A minibinder against a bacterial folate-pathway kinase

The starting design was an 89-residue helical minibinder that met its target, bacterial 2-amino-4-hydroxy-6-hydroxymethyldihydropteridine diphosphokinase, mainly through its fourth helix. That helix lay along the target's W44, Y48, Y51 and L86, while the loop before it reached the target's V107, R111 and Y113. Nearby, binder F15 and F19 covered target L86, and binder D23 and D25 paired with target K85 and R105. All structures and binding effects described here were computed, and none was measured.

Target sequence: MNRVVVGIGSNTADRDKRMAAAVDYFSASFSDVVVSSIYETLEWSGRYAPYLNCVAEGLTYRPIEEITDELKQYEIDNGRTPEMKLTGAVTIDMDIVLWNDEVIRPVDMEREYFRRGYDQLNGSSR

Starting binder sequence: QQTLEEAIDVVKELFDMVFYGFDDDEDIDIGTLIDYLEILYELLEEIDPELAEEVAEIISYAKENPDMSQQEGDALAAYFFELYMELQQ

Each mutant was made from the best design so far, and every swap names a binder residue.

1. A78I enlarged a fourth-helix alanine that sat against the target's Y48 and L86. This variant was predicted to bind far less tightly than the starting design. No reliable pose emerged, but a branched side chain may have been too bulky for the space.

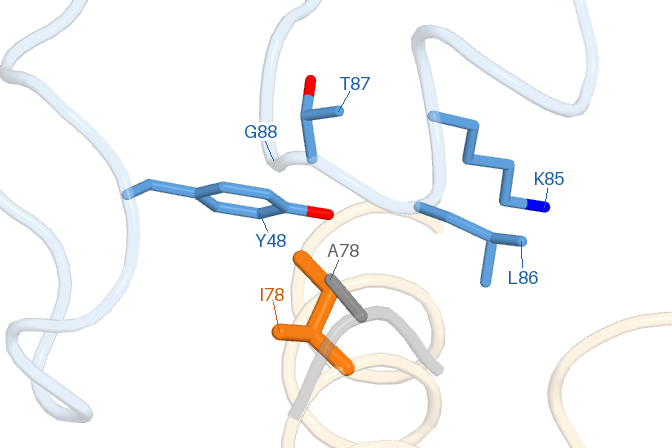
A78I near the target's Y48 and L86, with the old side chain in gray, the new one in orange and target residues in blue. Each close-up shows one of several predicted models, with close polar atoms joined by dashes; some don't hold up in repeat predictions, and the text doesn't count them.

2. E72F replaced a fourth-helix glutamate that leaned on the target's W44 and formed a salt bridge with its R111. The prediction was a large setback. The mutant could not be placed with confidence, though losing the charged partner for target R111 was a plausible cause.

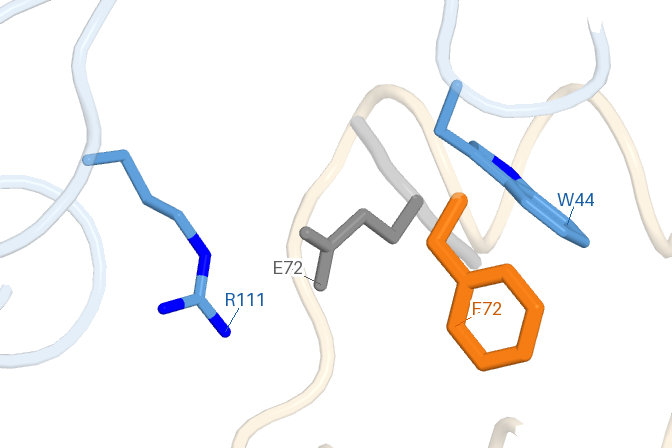
E72F beside the target's W44 and R111.

3. E54D/E72L/A75F shortened a third-helix glutamate that grazed target R47, removed the same salt bridge, and enlarged a fourth-helix alanine lying against target W44 and Y48. Modelled binding came out far weaker than for the starting design. The pose was uncertain, and lost charge could not be separated from added bulk.

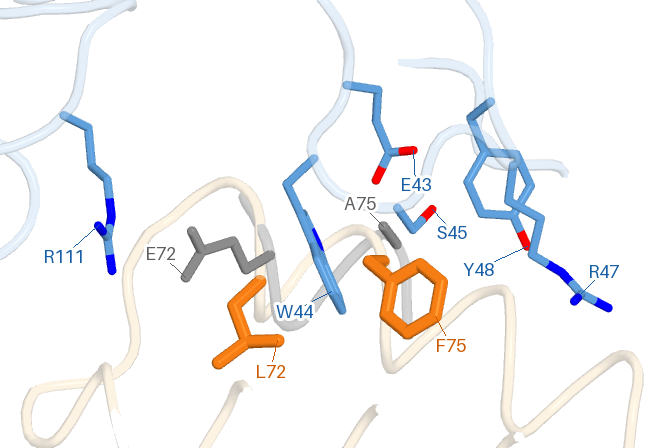
E72L and A75F near the target's W44, Y48 and R111.

4. M68Q put a polar side chain in the loop before the fourth helix, where methionine had only brushed target V107. Relative to the start, it made a poorer binder in the prediction. No dependable pose was available to explain this, though the position may have needed a nonpolar residue.

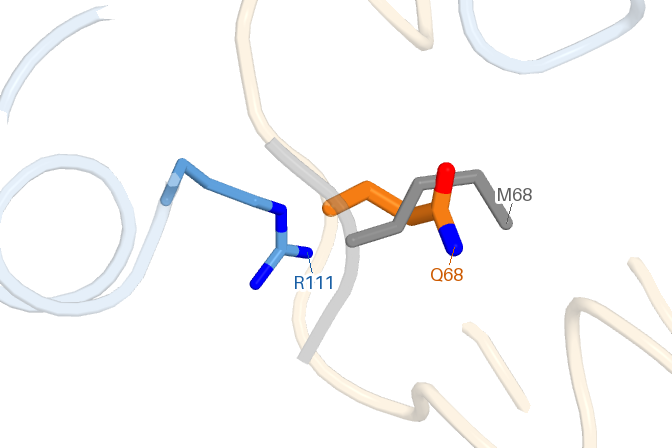
M68Q near the target's R111.

5. A75E introduced an acid where alanine met the target's W44 and Y48. This variant was expected to bind less tightly than the starting design. Its placement was unresolved, but a longer, charged side chain probably fitted poorly against those rings.

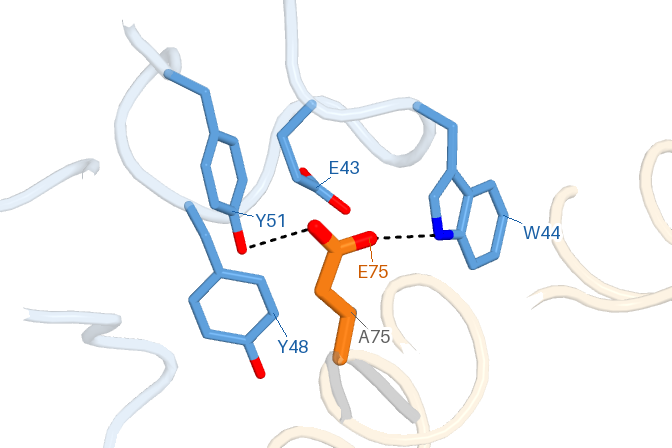
A75E among the target's E43, W44, Y48 and Y51.

6. F81G removed a fourth-helix ring that rested on target L86. It was computed to be a major setback, and no trustworthy pose was found. Glycine gave up a nonpolar contact and may also have loosened the helix.

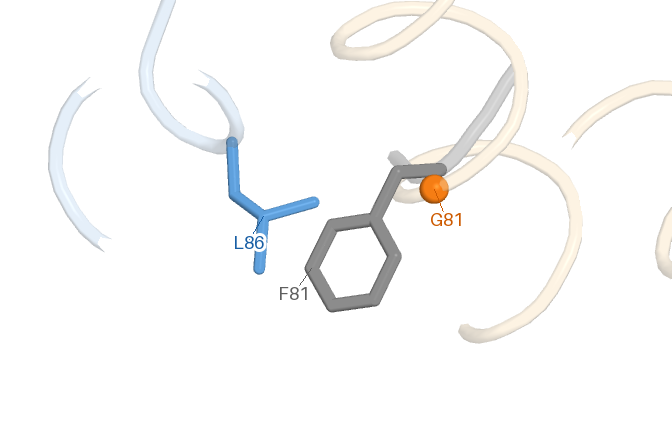
F81G beside the target's L86.

7. Q71R lengthened and charged a fourth-helix residue that lay against the target's Y51 and Y113. Predicted binding came out far stronger than for the start, and this became the best design so far. Arginine retained both tyrosine contacts and added a hydrogen bond to target N53. Its reach probably let it donate that bond while still lying along the rings.

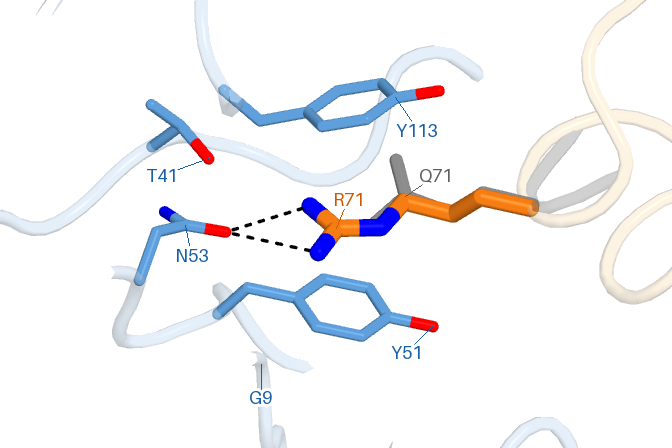
Q71R among the target's Y51, N53 and Y113.

8. E54D/R71E/E82S reversed the charge of that arginine and shortened two glutamates. In the current model, binder E54 formed a salt bridge with target R47, and binder E82 skimmed target Y48. Relative to the best design so far, the swaps made a far poorer predicted binder, with no secure pose. Losing the arginine was a likely contributor, although its share was not isolated.

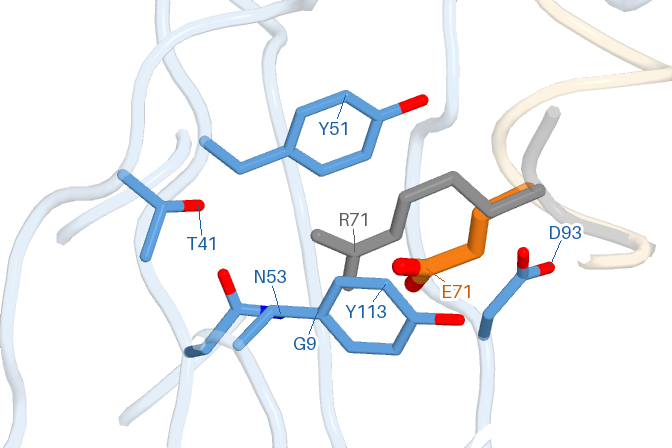
R71E near the target's Y51, N53, D93 and Y113.

9. A78G removed the methyl group that met the target's Y48 and L86. This variant was predicted to bind less tightly than the best design so far. Glycine made a backbone hydrogen bond to target Y48 but lost the side-chain packing, and new contacts between binder F19 and target K85 evidently did not compensate. Since isoleucine had also fared badly, alanine seemed to match the available space.

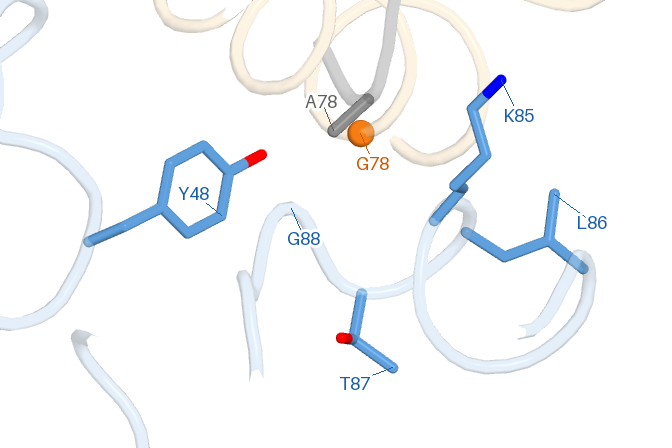
A78G near the target's Y48 and L86.

10. M68L exchanged one nonpolar loop residue for another, at a position now in light contact with target V107 and R111. It was a predicted improvement and was carried forward. Leucine touched the same residues just as lightly, so the contacts did not explain the gain. Given the result with glutamine, a compact nonpolar side chain may have steadied the loop.

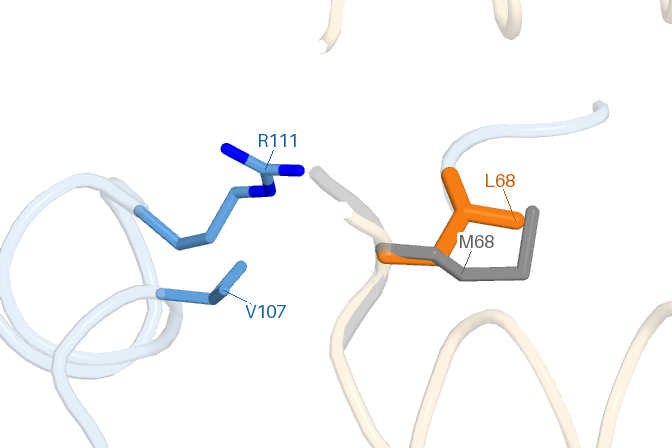
M68L near the target's V107 and R111.

11. R71Q restored the original glutamine in place of the arginine that engaged target Y51, Y113 and N53. Computed binding came out far weaker than for the best design so far. The tyrosine contacts survived, but the bond to target N53 vanished, and a new hydrogen bond from binder Y61 to target W44 did not make up the loss. This supported the inference that arginine's polar tip mattered.

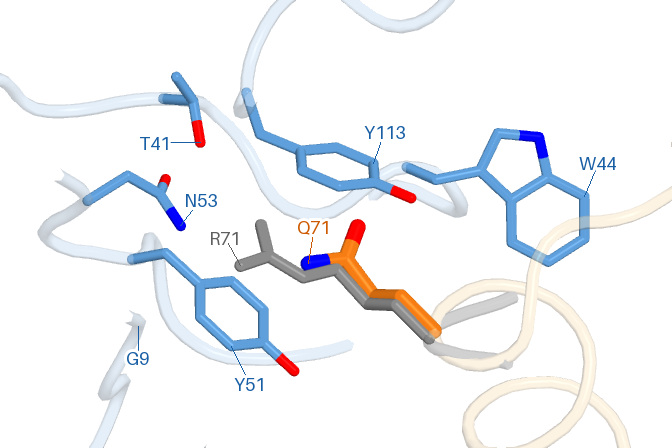
R71Q among the target's Y51, N53 and Y113.

12. S69Y/Q70T/A78L altered a loop serine that touched target V107 and hydrogen-bonded to target Y113, a fourth-helix glutamine bonded to target R105, and the alanine beside target Y48. Relative to the best design so far, the mutant was a much poorer binder in the model, and its pose was unreliable. Crowding at binder position 78 would have agreed with the isoleucine result, but any of the swaps could have contributed.

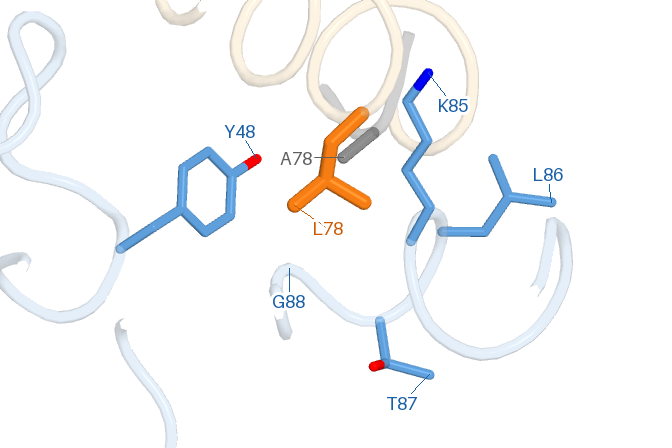
A78L near the target's Y48 and L86.

13. I58D placed an acid on the third helix, where isoleucine had made no lasting contact with the target. This variant was predicted to bind more tightly and became the best design so far. Aspartate formed a salt bridge with target R47, so the gain probably came from giving that positive charge a partner.

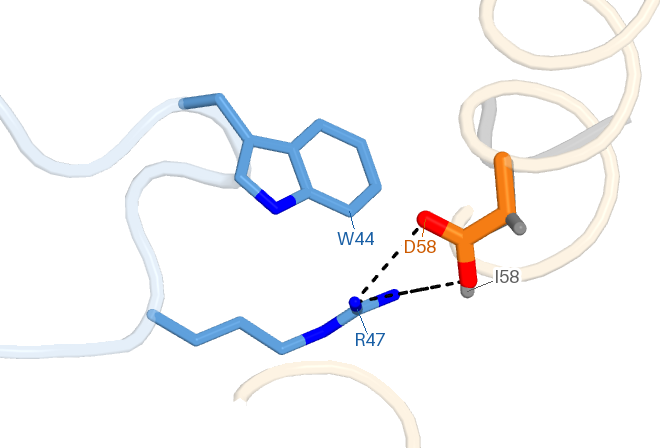
I58D near the target's W44 and R47.

14. N65Q/A75G/A77T changed a loop asparagine that grazed target R111 and two fourth-helix alanines, the first resting on target Y48 and the second brushing target L86. The set was a predicted improvement, and all three swaps were kept. Binder Q65 hydrogen-bonded to target R111, while G75 and T77 touched the target only lightly. Binder E72 gained a backbone hydrogen bond to target W44, although binder F19 and A78 lost their packing with target L86. A longer amide and a closer approach of the helix may have helped, but no swap could be credited alone.

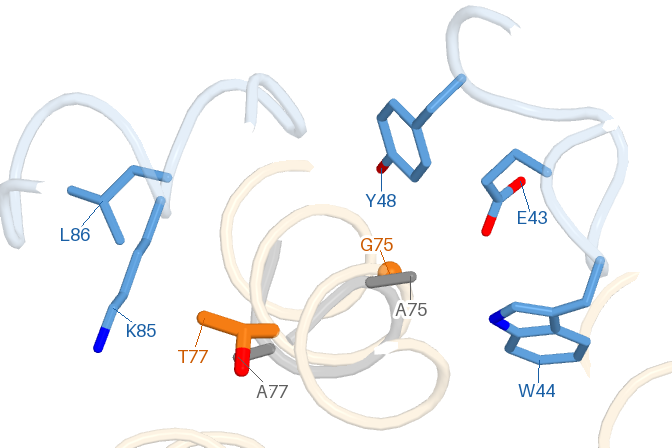
A75G and A77T near the target's W44, Y48, K85 and L86.

15. Y61V replaced a third-helix ring lying against target W44 with a small branched side chain. Modelled binding came out weaker than for the best design so far. Valine still touched the tryptophan, and binder Q65 and D67 gained contacts. However, the salt bridges from binder D23 and D25 disappeared, as did the backbone bond from binder E72 to target W44. The smaller side chain may have let the binder shift.

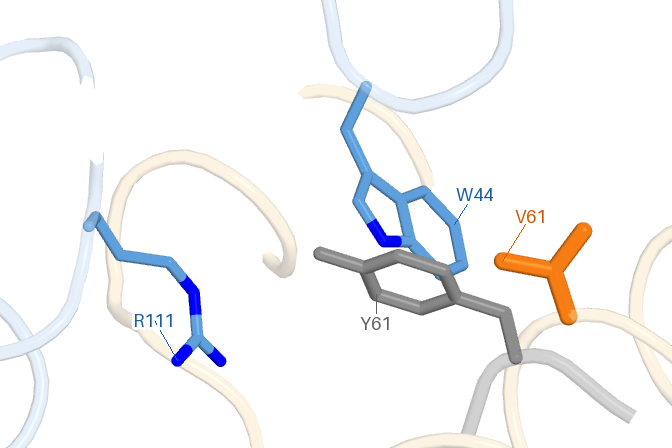
Y61V beside the target's W44 and R111.

16. Q70E charged the glutamine that hydrogen-bonded to target R105. The predicted result was a binder about equivalent to the best design so far, and the swap was not kept. Glutamate formed a salt bridge with target R105 but sat close to the like charge of target D95, and binder D23 lost its pairing with target K85. Gains and losses probably cancelled.

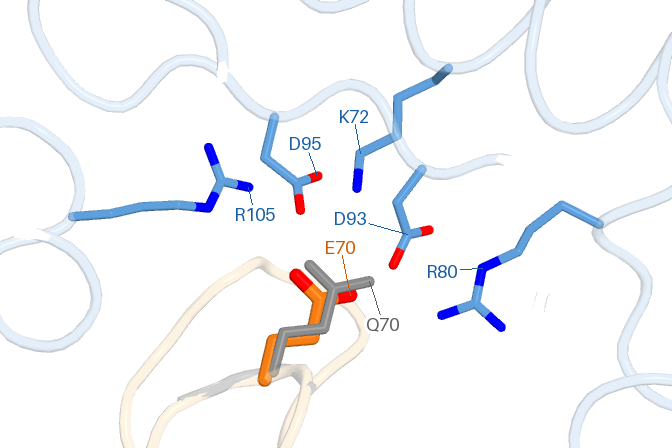
Q70E near the target's D95 and R105.

17. Y61F removed only the hydroxyl from the ring against target W44. This variant was expected to bind about as tightly as the best design so far, which stayed unchanged. Phenylalanine preserved the contact. Together with the valine result, this suggested that the ring mattered and the hydroxyl added little.

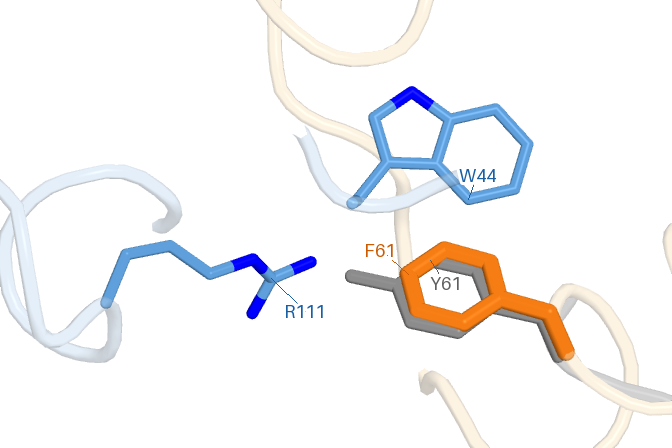
Y61F beside the target's W44 and R111.

The best design overall was mutant 14, which carried I58D/N65Q/M68L/Q71R/A75G/A77T. It was predicted to bind far more strongly than the start, and its interface was modelled with confidence.

Final binder sequence: QQTLEEAIDVVKELFDMVFYGFDDDEDIDIGTLIDYLEILYELLEEIDPELAEEVAEDISYAKEQPDLSQREGDGLTAYFFELYMELQQ

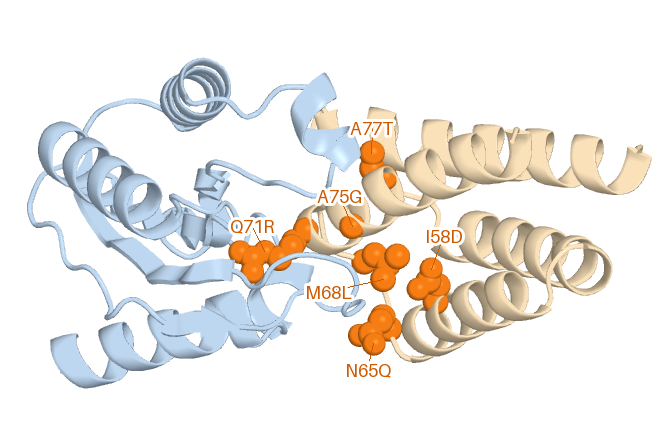
The final complex, with the target in pale blue, the binder in pale orange and side chains that differ from the start as orange spheres.

Against this target, the predictions favored above all an arginine at binder position 71, lying along target Y51 and Y113 and bonding to target N53. They also favored acids facing the target's arginines, with binder D58 paired to R47 and binder E72 to R111. An acid at binder position 70, which had target D95 nearby as well as R105, brought no net gain.

The preferred nonpolar residues were an aromatic ring at binder position 61 against target W44, phenylalanine at 81 against target L86, and leucine in the loop at 68. Beside target Y48, the models favored small binder residues, with alanine at 78 and alanine or glycine at 75. That glycine, like Q65 and T77, was supported only as part of a set. The binder changes to avoid were a larger residue or glycine at 78, glutamate at 75, glutamine at 68, loss of the rings at 61 or 81, and loss of the charges at 71 or 72.